# Fitting a Minibinder to a Bacterial Enoyl-CoA Hydratase/Isomerase

The target was a bacterial enoyl-CoA hydratase/isomerase family protein: MEKEKIQIEIIQNVAVATMDNPPANALSPDLRYEFTSKLDELSENDDVRVLIITGGGEKFFAAGANIPDLLELNREGGLERVTKAREFYNGVAYFKKPVICAINGICMGGGLELALSCDIRIASEHVKVGFPEVNLGLIPGAGGTQRLPRAIGPGWANYLMFTGDAISAQKAFDIGLIQKVVPSEKLVEEALKIADKIKKKGPLAVQAAKSASSRGLEETLERGLDIENEAFAEICETRDKNEGISAFLGKRKPQFEGK

The starting design was an 80-residue minibinder: SDLVDRLINLLVSLGPQFIDMADDYRERFDELDEGSEEAKDLFENFFDLVITIWASSPKAKKYAGEMDSLIDDSKDIIFR

Co-folded model of the target and the binder:
Amino acid sequence: MEKEKIQIEIIQNVAVATMDNPPANALSPDLRYEFTSKLDELSENDDVRVLIITGGGEKFFAAGANIPDLLELNREGGLERVTKAREFYNGVAYFKKPVICAINGICMGGGLELALSCDIRIASEHVKVGFPEVNLGLIPGAGGTQRLPRAIGPGWANYLMFTGDAISAQKAFDIGLIQKVVPSEKLVEEALKIADKIKKKGPLAVQAAKSASSRGLEETLERGLDIENEAFAEICETRDKNEGISAFLGKRKPQFEGK
Amino acid sequence: SDLVDRLINLLVSLGPQFIDMADDYRERFDELDEGSEEAKDLFENFFDLVITIWASSPKAKKYAGEMDSLIDDSKDIIFR
């Protein structure tokens, strides 16, 4: 009997998803299928306001593409494989709730593509990240060529993709790829602290901010402002907006219900 | 060095298609002074490449113990 490759723990409105696919937490088709199914469940779970994704074990977040037959792939087989993998990475990127990536170890190739699909990235201080694919005559096939330059600008993105070099967590922080670096023993605690701040806010407002920002960034500024205007107008109709304003004026803590 | 030899042997163990790559890196290491910053940079780059190949390999589980040991023994270079 195969052990589950994704372990979910839900604690006080925060879901922690731990990848458990030894030895490197490779993002195999089976793992991606299982993870996608669990993302669908978490999306519908009103007790979940924030998702944290991390790797099991000490040395790896996730490394390696699940590419056992690369030598035998042609154009059509390659396209089919990356198109199918894209569904998983898009599932993370378009997850309606905020996603924190807690990078606990080596994070390369598909692992870095997963991290880039998340909204916020934090890392242990000993972490390395990179896209070594060009060393094999390949490219990142699951969104790296698109999400990396969007996150850090084309200069540093091209440097990483063209050299295949890995960089330290501190360097990744310096160039804006990672938002916080902490000691390894503090990583999950820090992810939970960030999640705690987010989960106490209006969940519909947080979800609207994520949706408006991510959708708007794929448009012109004017179209993005239209998207934001509609999101704001929709938020005005929520019970949580009334609760938030009433609580603020009454100098009390708001009780957001996601409605 | 011992770490370079172990890393090369691991790479070759992952498949015969990697022999030319291993030979190239061995030659490049032979041209550098052991302990130099250039040799450490080359080792770090080569280590990252071998990790990627190993993690993507159907032999990943077979050599997981060797890779785990190599990471531990190489800490001072790859995390400097």
């Amino acid at each position: 009997m195969e052990k589950e490759k994704i372990q979910i723990e839900i604690i006080q409105n925060v879901a922690v998803a731990t990848m458990d696919n030894p030895p490197a937490n490779a993002l195999s088709p089976d793992l991606r299928y299982e993870f996608t199914s669990k993302l669908d469940e978490l999306s519908e779970n009103d007790d979940v306001r924030v998702l944290i994704i991390t790797g099991g074990g000490e040395k790896f977040f996730a490394a390696g593409a699940n590419i056992p037959d690369l030598l035998e792939l042609n154009r059509e087989g390659g396209l089919e494989r990356v198109t199918k993998a894209r569904e998983f990475y898009n599932g993370v990127a378009y997850f309606k709730k905020p996603v924190i990536c807690a990078i606990n170890g080596i994070c390369m190739g598909g692992g870095l593509e997963l991290a880039l699909s998340c909204d916020i990235r934090i890392a242990s201080e000993h972490v390395k990240v990179g896209f070594p694919e060009v060393n094999l005559g390949l490219i990142p096939g699951a969104g790296g060529t698109q999400r990396l330059p969007r996150a850090i600008g084309p200069g540093w993105a091209n440097y990483l993709m063209f050299t295949g070099d890995a960089i330290s967590a501190q360097k990744a922080f310096d160039i804006g790829l990672i938002q916080k670096v902490v000691p390894s023993e503090k990583l999950v605690e820090e992810a939970l602290k960030i999640a705690d701040k987010i989960k106490k806010k209006g969940p519909l407002a947080v979800q609207a901010a994520k949706s408006a920002s991510s959708r708007g960034l794929e448009e012109t500024l004017e179209r993005g402002l239209d998207i934001e205007n509609e999101a704001f107008a929709e938020i005005c109709e929520t019970r949580d907006k009334n609760e938030g304003i009433s609580a603020f004026l009454g100098k009390r803590k708001p009780q957001f219900e996601g409605k | 060095s011992d770490l370079v030899d172990r890393l090369i042997n691991l790479l070759v163990s992952l498949g015969p298609q990697f022999i030319d790559m291993a030979d190239d890196y061995r030659e490049r290491f032979d041209e550098l002074d052991e302990g130099s910053e250039e040799a450490k940079d080359l080792f770090e780059n080569f280590f990252d490449l071998v990790i990627t190949i190993w993690a993507s390999s159907p032999k990943a589980k077979k050599y997981a113990g060797e890779m785990d040991s190599l990471i531990d023994d190489s800490k001072d270079i790859i995390f400097r």

The site consisted mostly of target loops, including Pro22 to Ala24, Lys59 and Phe60, Ala63 to Pro68, and His126 to Lys128, beside a helical patch from Pro132 to Leu136. The binder met it chiefly through helices 3 and 4. All structures and outcomes described here were computed rather than measured, and real binding may differ.

Each trial edited the incumbent, the best design up to that point. Below, residues belong to the binder unless assigned to the target.

## Helix 3 and its neighbors

In trial 1, our calculations indicated that T52L favored complex formation. Thr52, on helix 3, had rested against target Pro132. Leucine kept that contact and reached target Glu133, suggesting that a longer, nonpolar side chain filled the space better. This design became the incumbent.

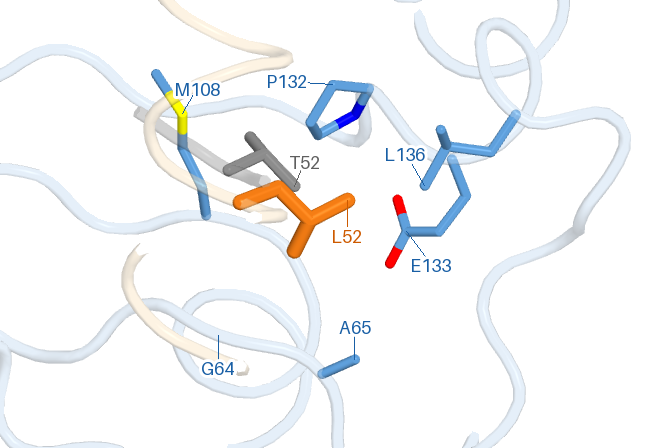
T52L near target Pro132 and Glu133, with the old side chain gray, the new one orange and target residues blue. Dashes in these pictures mark polar contacts in a single prediction; the text counts only contacts that most of the models share.

With N45E and S56D in place in trial 2, the target was predicted to be engaged better than by the incumbent. Position 45 remained marginal. Ser56 had hydrogen-bonded to the backbone of target Ala65, whereas Asp56 bonded along target Ala65, Asn66 and Ile67. A carboxylate suits a run of backbone NH groups, which may explain the gain, although neither edit was tested alone. Both were carried forward.

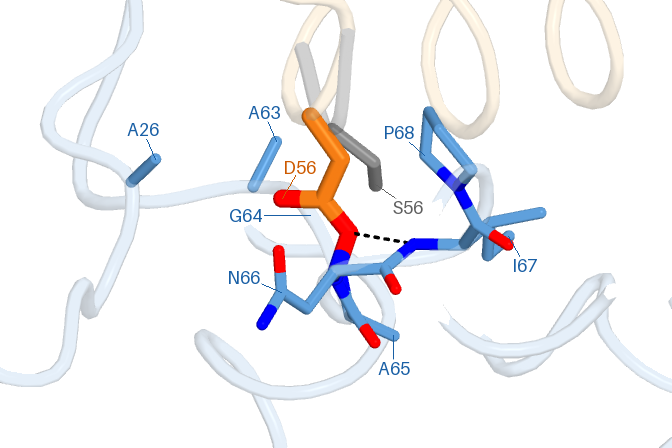
S56D beside the target loop from Ala63 to Pro68.

The binder carrying E45N and D48L, in trial 3, was predicted to underperform the incumbent and was set aside. Asn45 gained a hydrogen bond to target Asp165. Leu48 still touched target Met108 and Lys128, but could not reproduce the salt bridge between Asp48 and that lysine. The lost charge pair was a plausible cause.

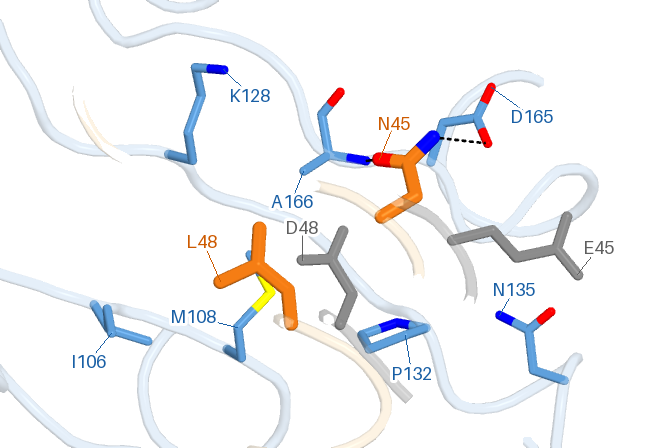
D48L and E45N near target Met108, Lys128 and Asp165.

In trial 4, D56S with I71F was computed to disfavor complex formation, and neither edit was kept. Ser56 gave up the backbone bonds to target Asn66 and Ile67. On helix 4, Phe71 stayed against target Lys59 but exchanged target Phe60 for Ile106. Either change could have been responsible.

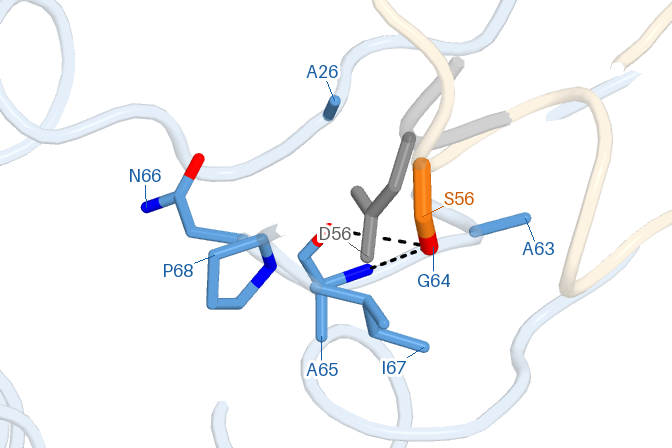
D56S beside target Ala65, Asn66 and Ile67.

With L52W and I71M in trial 5, modelled engagement was worse, and the incumbent stood. Met71 kept the partners of Ile71. Trp52 left target Gly64 and reached target Met108 and Leu136, while Val127 and Lys128 of the target lost contact with the binder's Phe79. Leu49 also lost target Leu136. The bulky indole may have gained its contacts at the expense of others.

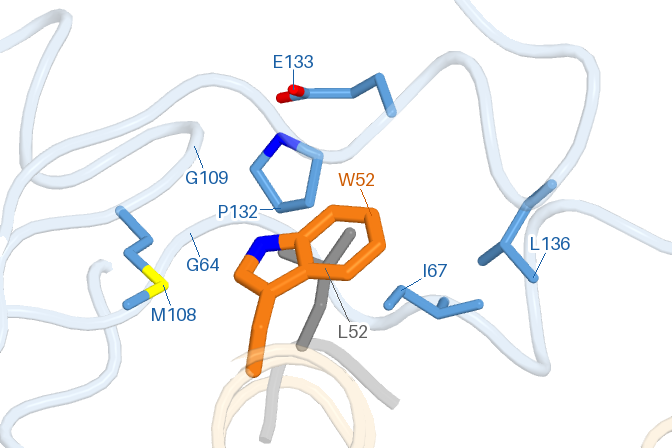
L52W among target Ile67, Met108, Pro132 and Leu136.

## The rim of the interface

The trial 6 binder, carrying Q17W and K61W, was predicted to fall far below the incumbent and was discarded. Gln17 on helix 2 and Lys61 on helix 4 had only grazed the target. Trp17 now lay against target Leu71 and Trp61 against target Pro22 and Pro23, while Phe79 lost target Val127. These contacts did not explain so large a decline.

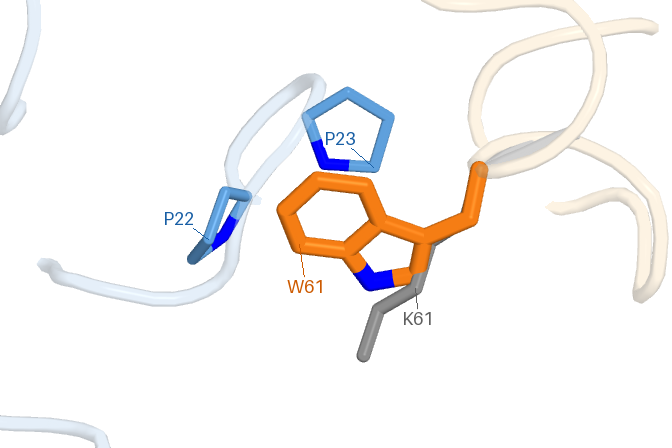
K61W beside target Pro22 and Pro23.

For trial 7, our calculations indicated that M21Y with D72Q disfavored binding. Tyr21, on helix 2, settled against target Leu136, which methionine had only brushed. However, neutral Gln72 lost the salt bridge to target Lys59, and Asp68 lost its own bridge to that lysine. The new packing probably failed to repay this loss, and the pair was dropped.

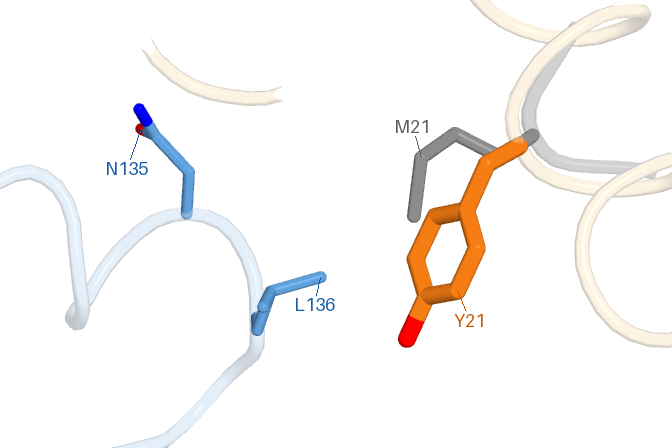
M21Y near target Asn135 and Leu136.

## The binding face of helix 3

With L52V and A55E in trial 8, predicted engagement was far worse, and the incumbent remained. The binder could not be placed reliably, so its new contacts were unknown. Valine may have been too short to replace Leu52, or glutamate too large and charged for the spot where Ala55 met target Ala63.

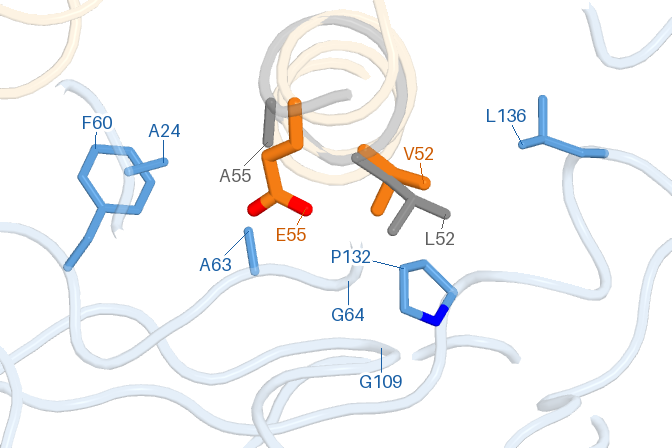
L52V and A55E with target Ala63, Gly64 and Pro132.

The binder carrying D56K and I78D, in trial 9, was predicted to underperform the incumbent by a wide margin and was rejected. Lys56 bonded to target Ile67 only through its backbone, as its side chain cannot accept hydrogen bonds like aspartate. Asp78, on helix 4, lost the backbone bond that Ile78 had made to target Lys128. Leu52, Ala55 and Ala60 also lost contacts, suggesting a broader disturbance.

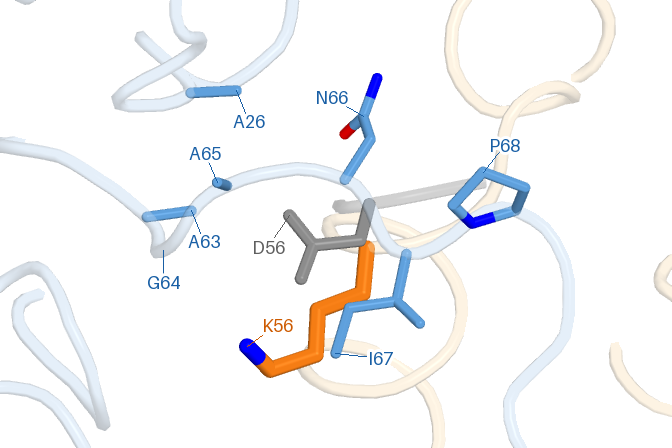
D56K beside target Ala65, Asn66 and Ile67.

In trial 10, W54F was computed to be roughly neutral toward complex formation. The smaller ring lost target Ala24 but retained target Pro23 and Phe60, which apparently sufficed. The incumbent kept Trp54.

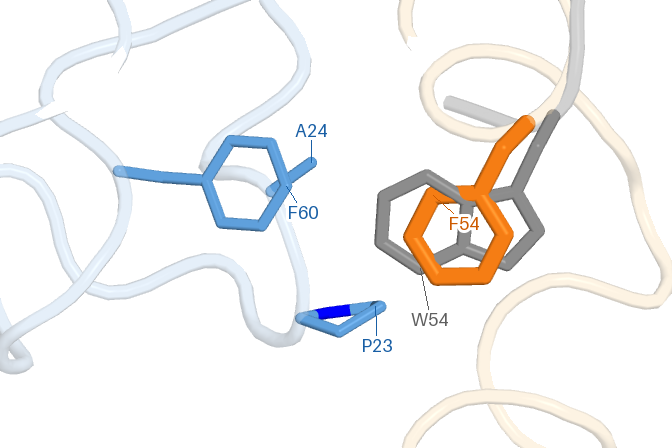
W54F with target Pro23, Ala24 and Phe60.

With E45K and L52F in trial 11, the target was predicted to be engaged about as well as by the incumbent. Lys45 formed a salt bridge with target Asp165, and Phe52 spread onto target Ala65, Met108 and Leu136. Meanwhile, Asp56 lost its bond to target Ala65. Gains and losses may have cancelled, and neither edit was adopted.

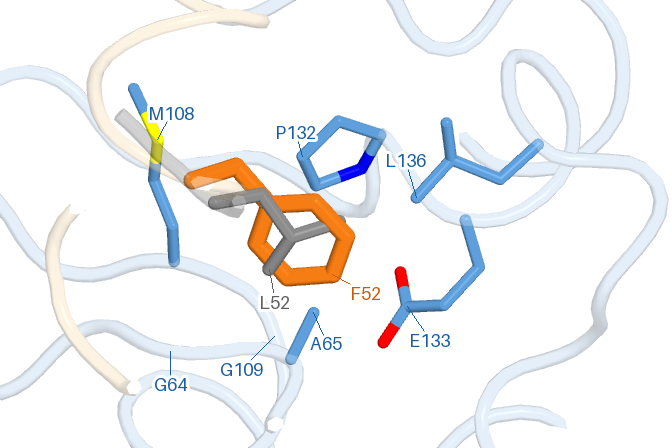
L52F among target Ala65, Met108, Pro132 and Leu136.

The trial 12 binder, carrying E44N and L49V, was predicted to outperform the incumbent and replaced it. Asn44 gave up a salt bridge to target Lys128, although Asp48 kept its own. Val49 retained leucine's contacts with target Asn135 and Leu136, and Met21 now rested on target Leu136 too. The smaller valine may have made room for helix 2, but the two edits were not separated.

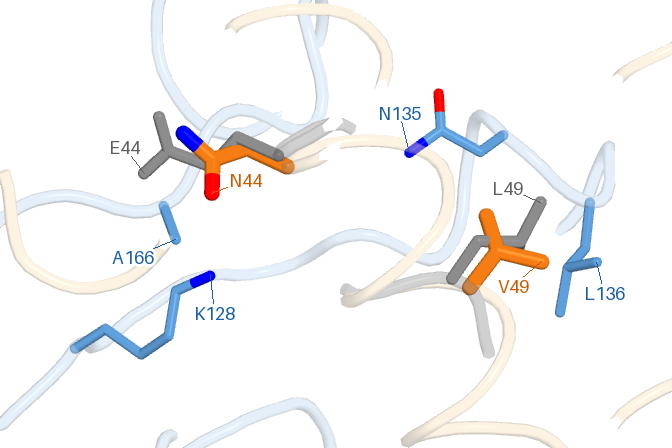
L49V and E44N near target Lys128, Asn135 and Leu136.

In trial 13, our calculations indicated that V49R strongly disfavored complex formation, so Val49 stayed. Arginine bonded to the backbone of target Asn135 but left target Leu136. Gln17 and Met21 also parted from target Leu71 and Leu136, respectively. A long, charged side chain seemed to disrupt this largely nonpolar patch.

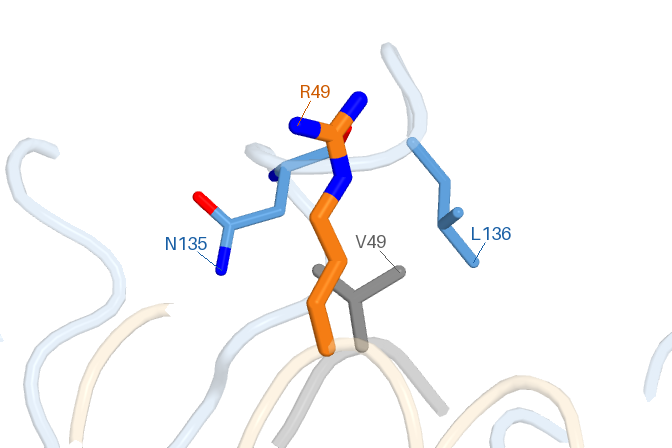
V49R beside target Asn135 and Leu136.

With D48M in trial 14, modelled engagement was worse than the incumbent's. Methionine kept target Met108 and Pro132 and added target Ala166, but forfeited the salt bridge to target Lys128. This single edit supported the inference from trial 3 that nonpolar packing could not replace the charge. Asp48 was retained.

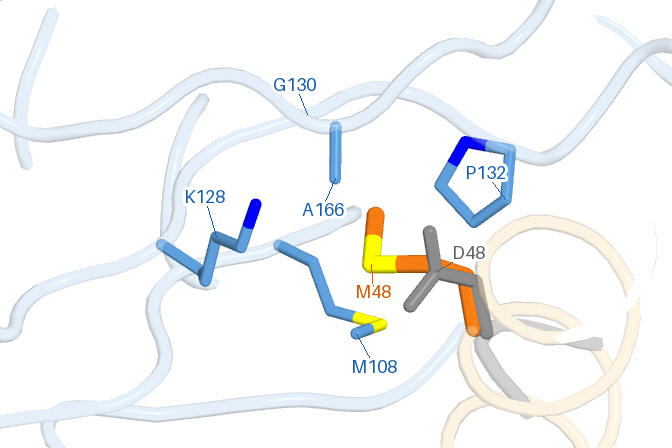
D48M near target Met108, Lys128, Pro132 and Ala166.

## Helix 4 and the target loops

The binder carrying F79E, in trial 15, was predicted to bind less well than the incumbent and was set aside. Phe79 had lain across target Ile106, His126, Val127 and Lys128, whereas glutamate touched only the histidine. Despite the nearby lysine, this surface appeared to prefer a broad ring to an acid.

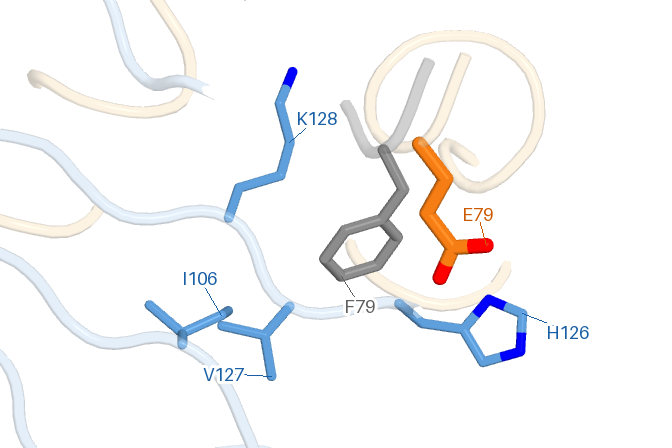
F79E with target Ile106, His126, Val127 and Lys128.

In trial 16, D56T with D68W was computed to disfavor complex formation, and neither edit was kept. Thr56 bonded to the target backbone at Ile67 instead of Asn66. Trp68 added packing against target Pro23 and Phe60 but lost the salt bridge to target Lys59. Removing either carboxylate could have caused the decline.

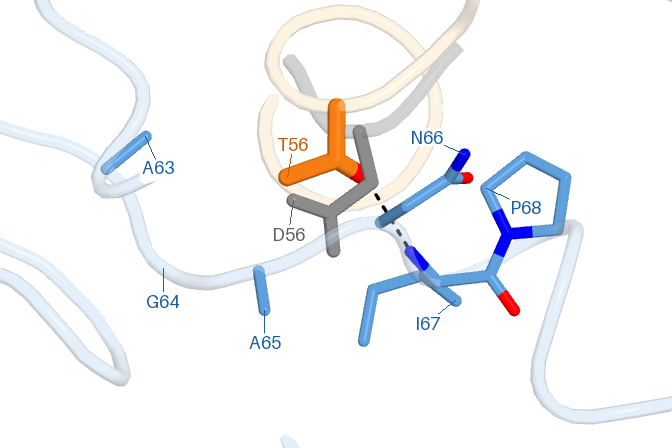
D56T beside target Gly64, Ala65, Asn66 and Ile67.

With M67A in trial 17, the target was predicted to be engaged less well, so Met67 stayed. Methionine had only skimmed target Phe60, and alanine made no lasting contact. Some contacts appeared elsewhere, but Met21 lost target Leu136 and Leu52 lost target Glu133. Met67 may therefore have acted indirectly, by supporting the arrangement of the helices.

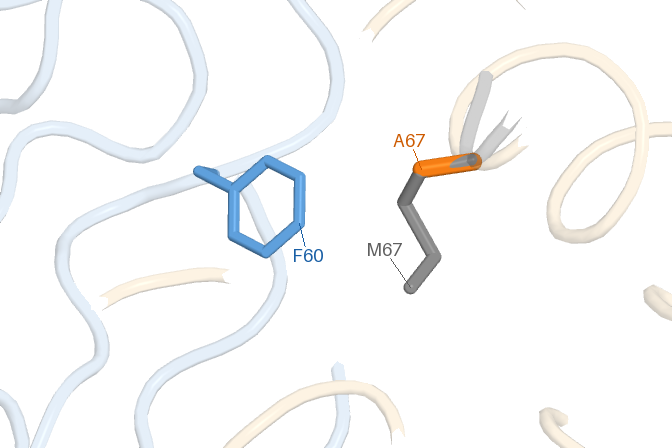
M67A near target Phe60.

## The whole interface

The best design came from trial 12 and combined E44N, N45E, L49V, T52L and S56D. It was predicted to bind far better than the starting design, with a confidently modelled interface.

Its sequence was: SDLVDRLINLLVSLGPQFIDMADDYRERFDELDEGSEEAKDLFNEFFDVVILIWADSPKAKKYAGEMDSLIDDSKDIIFR

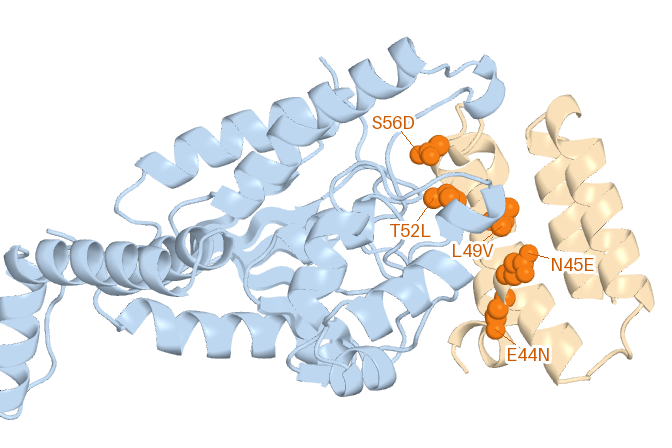
The final complex, with the target pale blue, the binder pale orange and side chains that differ from the start as orange spheres.

The predictions favored a nonpolar face on helix 3, supported by well-placed acids. That face included leucine at 52 against target Pro132, compact valine at 49 against target Leu136, and tryptophan or phenylalanine at 54 against target Pro23 and Phe60. Asp48 paired with target Lys128, while helix 4 fared better with Phe79 and Met67 intact. Paired edits suggested, less firmly, keeping Asp56 for the target's loop backbone, a small residue at 55, isoleucine at 71, and acids at 68 and 72 for target Lys59.

The predictions argued against arginine at 49, glutamate at 79, nonpolar replacements for Asp48, and tryptophans added together at rim positions 17 and 61. Extra packing alone was a poor guide to predicted binding, particularly when it came at the cost of an aspartate's salt bridge.